# Side-chain recognition between a nanobody and a phage tail terminator-like protein

The target is a phage tail terminator-like protein from Chromobacterium.

Target sequence: MAIRRALESRLLAWADARELPVAWEAVAFTPPAGAYLKVFLMPAEPVNMDLDSGIREYGLFQVSICTPSGVGPQQAESLADELRDVFAVDEVIGPVRISKTPYRSPGLPSDTHFIVPVTIRYSTI

Starting nanobody, numbered sequentially rather than by an antibody scheme: QVQLVESGGGLVQPGGSLRLSCVASGFTFSDNNMNWFRQAPGKEREFVAGVVGFEDYKYYADSVKGRFTVSRDDAKNTVYLQMNSLKPEDTGVYYCKRNDVETYSELWGQGTQVTVSS

In silico complex, binder last:
């Protein structure tokens, strides 16, 4: 089972429950007027452990929360807090473990949406 | 070729129970997220419950938590929705939905009617 599939499947469970559209990496997407998510997976170079442990892979799964401009940051901040629980540190999701509490970056304004990136660090188990 | 077929709906009195089934064919069931949605007359379709395809992670709408349970039987390619303590507001057509994050596609069943009425 691929790392991308496991992380995206967990995210989609939450997104479906919130009825949030998702802009998947490299998939055509037209942003709606309302809130949506944008995802990006950044795998890092694999790390060899000792001879008996095999190879560890790690990386970042970034979920940007995009909420309508001009109404304040509360929706994006609330959704970011929920994501921290969905991808809680030490959670095992398929072949990976969440290695740090998800970190949100300062929000970024745009013409149509306020964007809060959330970074989820993982490593293989 | 690829389809989802819901069953188990019917008429039930308030406080009663029903168990819905959704049988999948034409794809590998165990790797997909499976969801239940419902639509009451004149309303938008709304999320009810779901389960992630490769782990036992289940999630529910607030309105059904503690009353409904989603489960899956991968050997039978079937997802279930056990509905307990049914209320008139649970009335609607219940749809099974498959999400596939490898193809970024959705598949919907035809729906099964649930009516909660005295």
């Amino acid at each position: 089972m691929a790392i991308r599939r496991a992380l995206e499947s967990r995210l989609l469970a939450w997104a479906d429950a919130r009825e949030l559209p998702v802009a998947w990496e490299a998939v055509a997407f037209t942003p709606p007027a309302g809130a949506y998510l944008k995802v990006f997976l950044m795998p890092a170079e694999p790390v060899n452990m000792d001879l008996d442990s095999g190879i560890r892979e790690y990386g970042l799964f970034q979920v940007s929360i995009c909420t309508p401009s001009g109404v304040g940051p509360q929706q994006a901040e609330s959704l970011a807090d929920e994501l921290r629980d969905v991808f809680a540190v030490d959670e095992v999701i398929g072949p990976v473990r969440i290695s740090k509490t998800p970190y949100r970056s300062p929000g970024l304004p745009s013409d149509t949406h306020f964007i809060v990136p959330v970074t989820i660090r993982y490593s293989t188990i | 070729q690829v389809q989802l077929v819901e069953s188990g709906g019917g008429l039930v009195q308030p406080g009663g129970s029903l168990r819905l089934s959704c049988v999948a064919s034409g794809f590998t069931f165990s790797d997909n997220n499976m969801n239940w949605f419902r639509q009451a007359p004149g309303k938008e379709r709304e999320f009810v419950a779901g389960v992630v395809g490769f782990e036992d992670y289940k999630y529910y709408a607030d309105s059904v938590k503690g009353r409904f349970t989603v489960s899956r039987d991968d050997a039978k390619n079937t997802v279930y929705l056990q509905m307990n303590s049914l209320k008139p507001e649970d009335t609607g057509v219940y749809y099974c939905k498959r999400n596939d994050v490898e193809t970024y596609s959705e598949l919907w069943g035809q729906g099964t009617q649930v009516t909660v009425s005295s």

All structures and outcomes described here are predictions from a structural model, and none has been checked by experiment.

## 1. N35Y

The first mutant carries N35Y in CDR1, and the predicted effect is strongly negative. In the starting nanobody, the small amide of N35 forms a hydrogen bond with D16 on a helix of the target. With tyrosine in its place, the model cannot settle on a reliable arrangement of the complex, so the new contacts are unknown. A plausible reading is that the ring is too bulky here and holds its hydroxyl too far out to replace the amide. The starting sequence remains the working design, the reference against which an edit is judged.

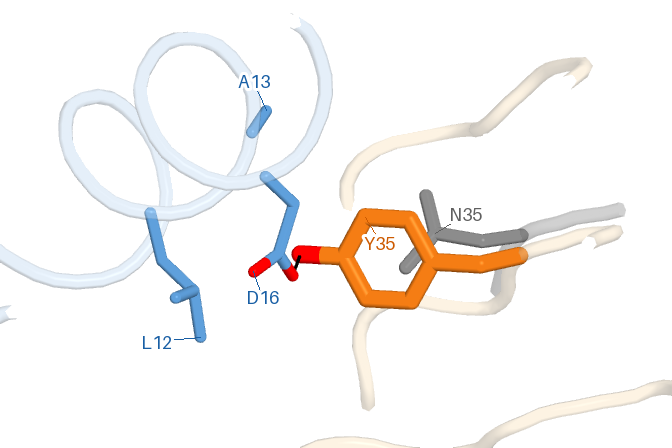
N35Y is shown near target residues L12, A13 and D16, with the old side chain in gray, the new one in orange and the target's residues in blue. Here and below, any dashes link polar atoms that lie close in one sampled model; some don't hold up in repeat predictions, and the text doesn't count them.

## 2. V52I

V52I, in CDR2, is expected to make little difference. The binder's valine rests against target S9, and isoleucine, longer by one carbon, also reaches R10 and A13 along the same helix. There appears to be room for the extra atom, but touching more residues does not in itself improve a design. The working design keeps V52.

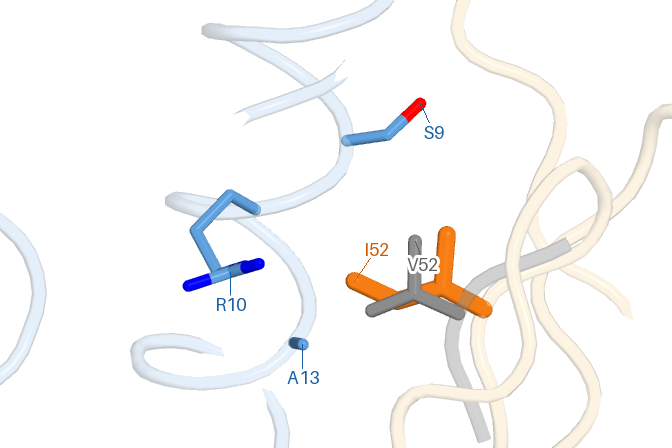
V52I is shown with target residues S9, R10 and A13.

## 3. N99S

The CDR3 edit N99S is expected to help. The binder's asparagine lies against target L12 and hydrogen-bonds to D16, whereas the shorter serine only grazes them in this model. Nearby, binder V101 gains a contact with target W24.

The benefit may therefore be indirect, with a smaller residue letting the loop settle so that its valine meets more nonpolar surface. N99S is carried into the working design.

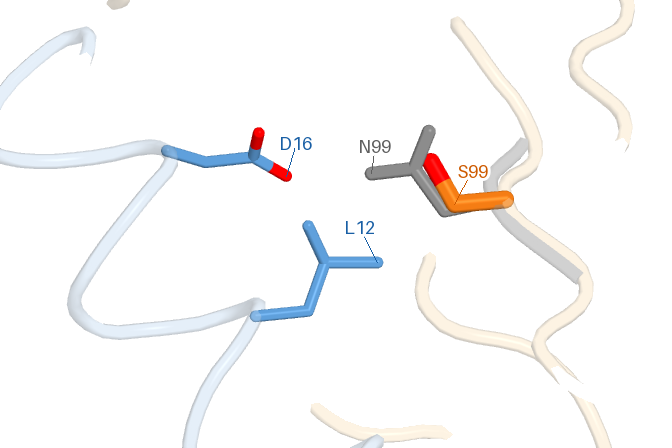
N99S is shown with target residues L12 and D16.

## 4. E102D

With E102D, also in CDR3, the predicted effect is neutral. The binder's glutamate lies along target R5 and forms a salt bridge with it, and aspartate does both as well. Arginine is long and flexible, so it can probably adjust to a carboxylate held on a shorter stalk. E102 stays in the working design.

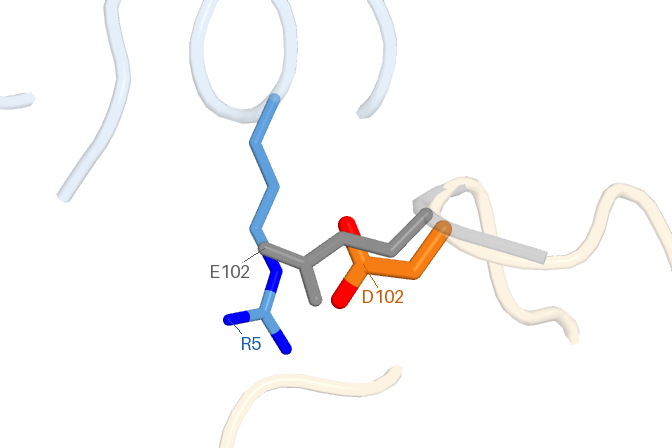
E102D is shown with target residue R5.

## 5. Y104V

Y104V is expected to hurt. In CDR3, Y104 does two jobs: its ring lies against target E8 and the loop residues W24 and V27, and it forms a hydrogen bond with E8. Valine makes only a glancing contact with V27.

The contacts around target R5 also shift, as binder V101 loses touch with it and binder D31 trades a salt bridge for a backbone hydrogen bond. Because valine removes both ring and hydroxyl, this mutant cannot show which matters more. The edit is not kept.

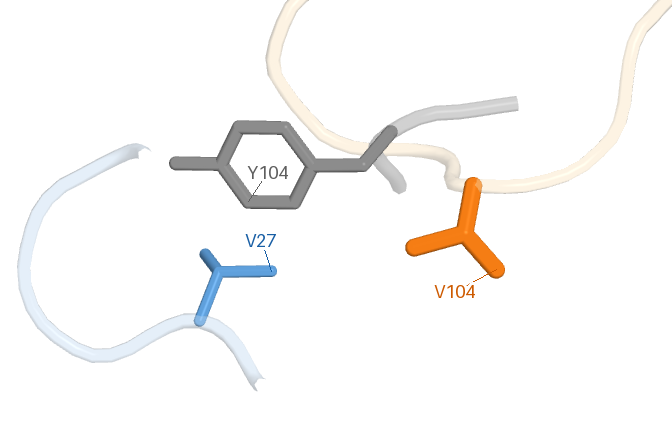
Y104V is shown with target residue V27, with the old binder superimposed on the new pose.

## 6. Y104F

For Y104F, the predicted effect is negative. Phenylalanine preserves the ring contacts with target W24 and V27, but both the hydrogen bond and the packing with E8 disappear. Binder D31 again exchanges its salt bridge to target R5 for a backbone hydrogen bond.

Since the two side chains differ only by a hydroxyl, the comparison suggests that the link to E8 is valuable and that an aromatic ring alone is insufficient. The working design retains Y104.

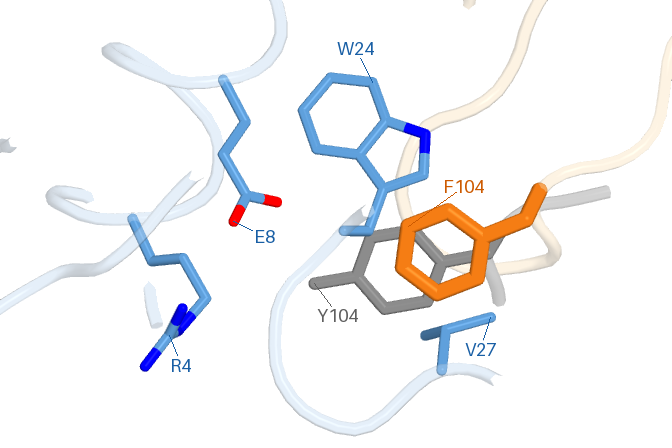
Y104F is shown with target residues R4, E8, W24 and V27.

## 7. Y57K

The predicted effect of Y57K, in CDR2, is positive. The binder's tyrosine lies against target R10 and A13. Lysine keeps only the contact with R10 and brings a positive charge close to that arginine, which would ordinarily be unfavorable.

Elsewhere, binder Y59 gains a contact with target W14, and framework residue F47 gains one with E19. Binder D31 switches from a salt bridge to a backbone hydrogen bond with target R5. That switch also occurs in mutants that fare worse, so it is a poor guide to outcome. The lysine's own contacts do not explain the gain, though removing the ring may let neighboring residues fit more closely. Y57K joins N99S in the working design.

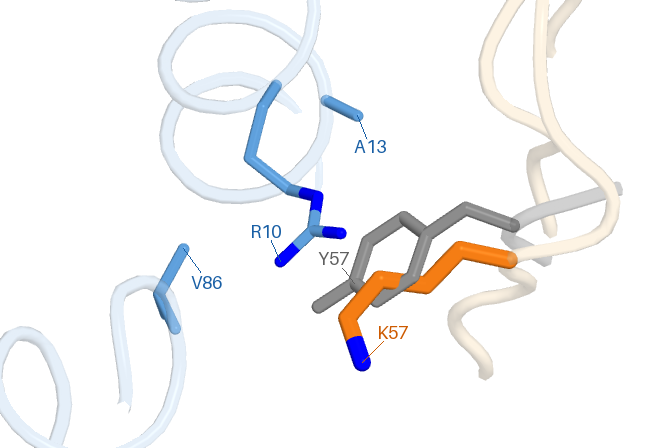
Y57K is shown with target residues R10, A13 and V86.

## 8. F54P

F54P, in CDR2, is expected to hurt severely. The binder's phenylalanine spans a patch formed by target M1, the helix residues A6 and S9, and I93 and G94. Proline makes no consistent contact with the target, and binder V52 loses its contact with S9 as well.

Proline both removes a broad aromatic surface and restricts the backbone. Either could be responsible, and the loss at V52 hints that the disturbance spreads along the loop. The edit is discarded.

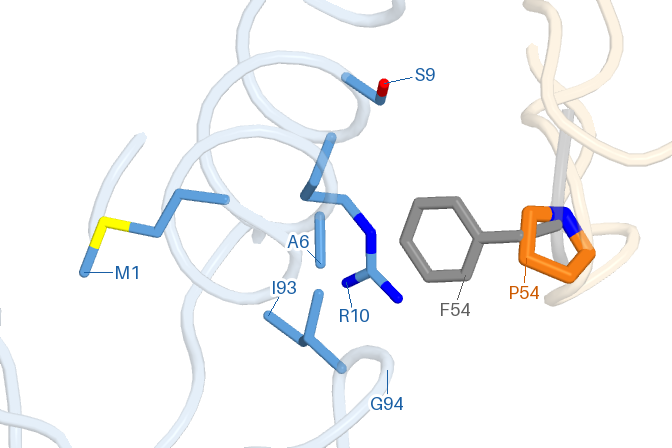
F54P is shown with target residues M1, A6, S9, R10, I93 and G94.

## 9. Y104H

The mutant with Y104H has a negative predicted effect. Histidine still touches target W24 and V27, but it lacks tyrosine's contacts with E8. A close approach of like charges, between binder E106 and target D16, also disappears without rescuing the design.

Histidine can donate a hydrogen bond, but its ring nitrogens lie nearer the backbone than tyrosine's hydroxyl and probably cannot reach E8 from here. Y104 stays.

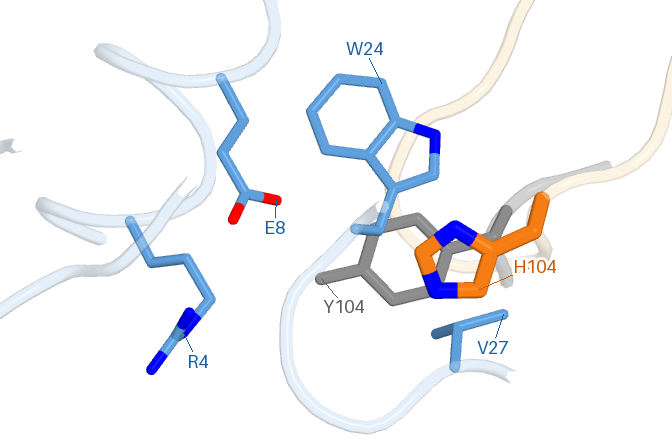
Y104H is shown with target residues R4, E8, W24 and V27.

## 10. V101D

For V101D, in CDR3, the model predicts a large negative effect. The binder's valine nestles among target R5, E8, S9, L12 and W24. Aspartate forms a salt bridge with R5 and a hydrogen bond to the backbone of S9, which it still touches, but it gives up E8, L12 and W24. Binder V52 also loses contact with S9.

The new polar bonds apparently fail to repay the loss of nonpolar packing. A carboxylate is costly to strip of water, and this site also has an acid, target E8, close by. The working design keeps V101.

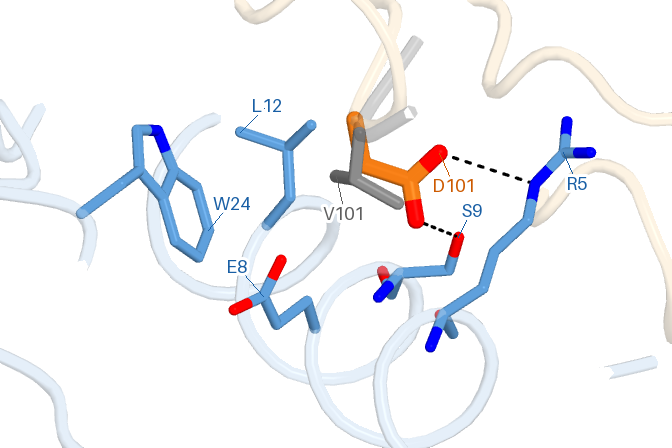
V101D is shown with target residues R5, E8, S9, L12 and W24.

## 11. D31Y

D31Y, in CDR1, is expected neither to help nor to hurt. In the working design, D31 forms a backbone hydrogen bond with target R5. Tyrosine preserves that bond and also lies against the arginine. An interaction made through the backbone can survive a large change of side chain, which may explain the tolerance here. With no evident benefit from the ring, D31 is retained.

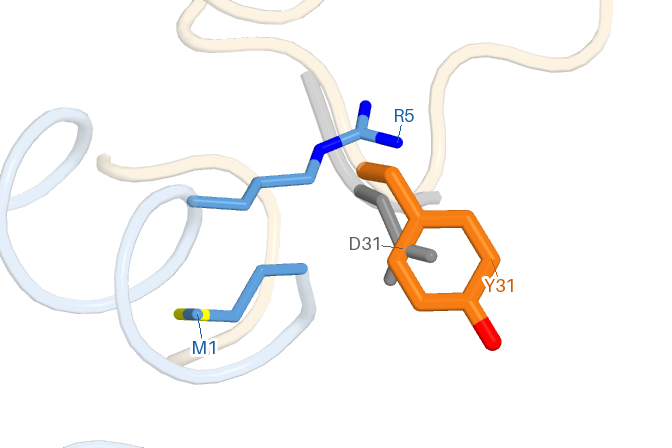
D31Y is shown with target residues M1 and R5.

## 12. Y104W

Y104W is expected to hurt greatly. Tryptophan maintains contact with target W24 and V27 but loses the hydrogen bond and packing with E8. As with histidine, the like-charge approach between binder E106 and target D16 goes away.

Valine, phenylalanine, histidine and tryptophan all lose the link to E8 and all fare worse, which points to a need for tyrosine's particular geometry. The contacts do not show why tryptophan is the poorest, although its bulk may contribute. The edit is not carried forward.

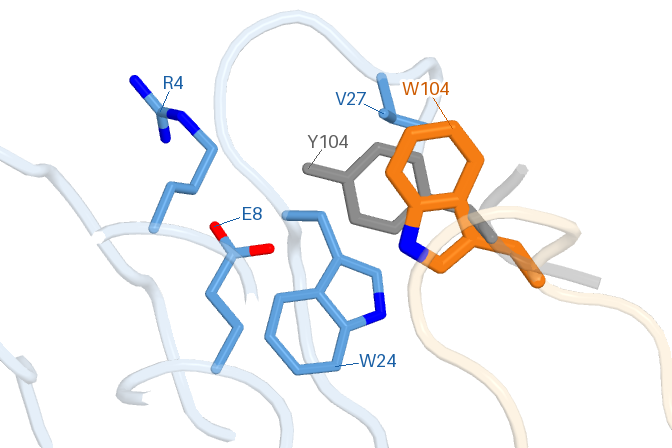
Y104W is shown with target residues R4, E8, W24 and V27.

## 13. Y59F

The CDR2 edit Y59F has a positive predicted effect. Tyrosine and phenylalanine touch the same target residues, A13, W14 and A17. The only other change is the loss of a salt bridge between binder D100 and target R5, so the contacts offer no direct explanation.

The patch is nonpolar, however, and Y59 makes no hydrogen bond to the target. Removing its hydroxyl may spare the cost of partly burying an unpaired polar group. The same substitution is unfavorable at binder position 104, where the hydroxyl has a partner. Y59F enters the working design.

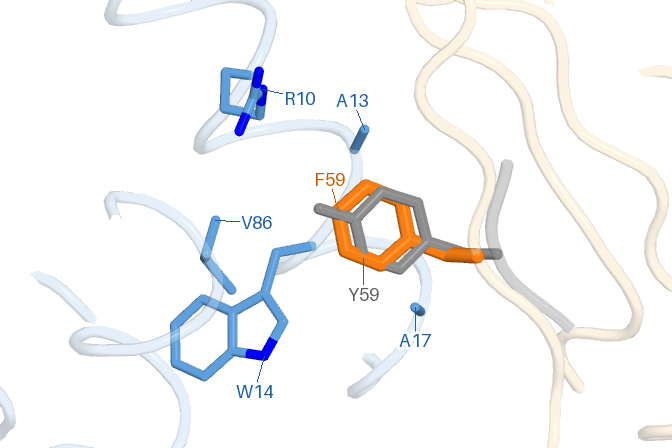
Y59F is shown with target residues R10, A13, W14, A17 and V86.

## 14. F54Y

The predicted effect of F54Y is negligible. Phenylalanine contacts target M1, A6, S9, I93 and G94, whereas tyrosine retains only M1. The contacts do not explain why so much can be lost at so little cost. Set beside the proline mutant, this result suggests that an aromatic residue, or simply an undistorted loop, matters more than the ring's exact seating. F54 remains in the working design.

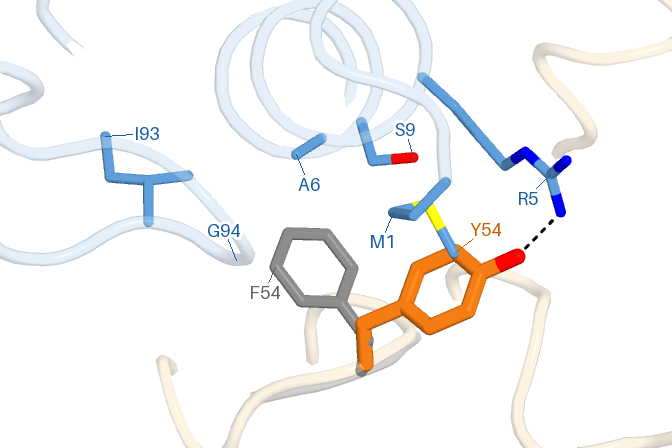
F54Y is shown with target residues M1, R5, A6, S9, I93 and G94.

## 15. F59R

With F59R, the predicted effect is sharply negative. Arginine still touches target A13 and W14 but loses A17. Binder F47 also loses its contacts with target D16 and E19, including the backbone hydrogen bond to E19. A new salt bridge between binder K57 and target E91 does not compensate.

A flexible, charged side chain probably suits this nonpolar patch poorly and unsettles the adjacent framework contacts. That reading agrees with the preference for phenylalanine over the more polar tyrosine. F59 is kept.

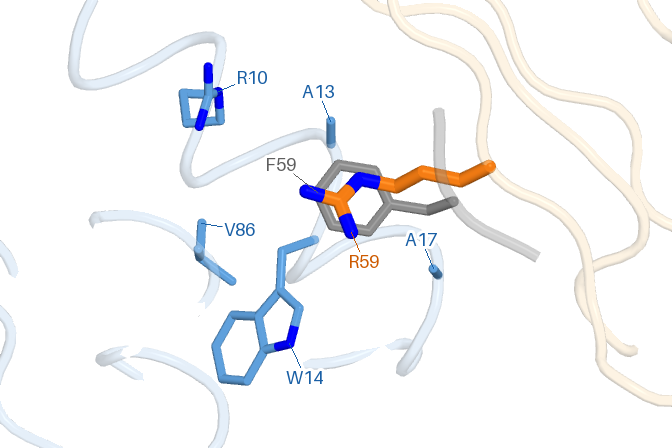
F59R is shown with target residues R10, A13, W14, A17 and V86.

## The final design and what the target favors

The best design overall is Y57K/Y59F/N99S. It is predicted to be far better than the starting nanobody, and its interface is modelled with confidence.

Final sequence: QVQLVESGGGLVQPGGSLRLSCVASGFTFSDNNMNWFRQAPGKEREFVAGVVGFEDKKFYADSVKGRFTVSRDDAKNTVYLQMNSLKPEDTGVYYCKRSDVETYSELWGQGTQVTVSS

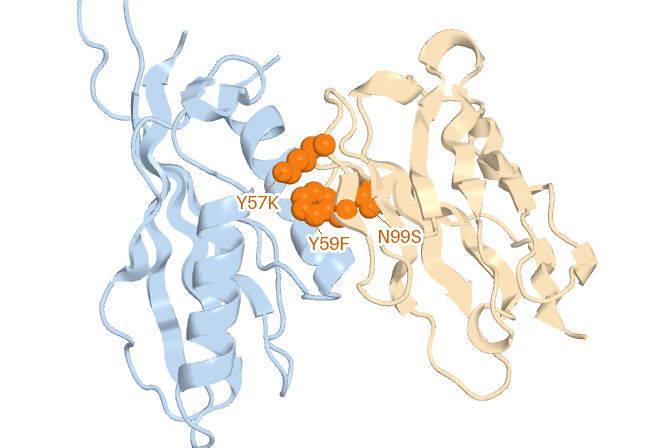
The whole final complex is shown with the target in pale blue, the binder in pale orange and the side chains that differ from the start as orange spheres.

The predictions favor a binder that follows the target's helix from R5 to A17 and matches its nonpolar patches. Binder position 59 is best served by phenylalanine, against target A13, W14 and A17. Position 101 favors valine over aspartate beside target L12 and W24, and position 54 accepts either phenylalanine or tyrosine near target M1. At position 104, tyrosine is the only residue tested that both covers target W24 and V27 and hydrogen-bonds to E8.

Around target D16, the predictions favor compact polar side chains: asparagine at binder position 35 and serine at 99, which in the final model touches L12 and hydrogen-bonds to D16. Lysine is preferred to tyrosine at position 57, for reasons that remain uncertain. Binder positions 31, 52 and 102 tolerate the alternatives tried. The framework contacts of F47, the hydrogen bond from N33 to the backbone of target S9, and the salt bridges from E55 to target R10 and from K97 to target D16 persist, though none is tested directly.

The predictions argue against a bulky ring at binder position 35, proline at 54, the charged replacements at 59 and 101, and loss of the tyrosine at 104. On this surface, a new salt bridge is not expected to make up for disrupted nonpolar packing.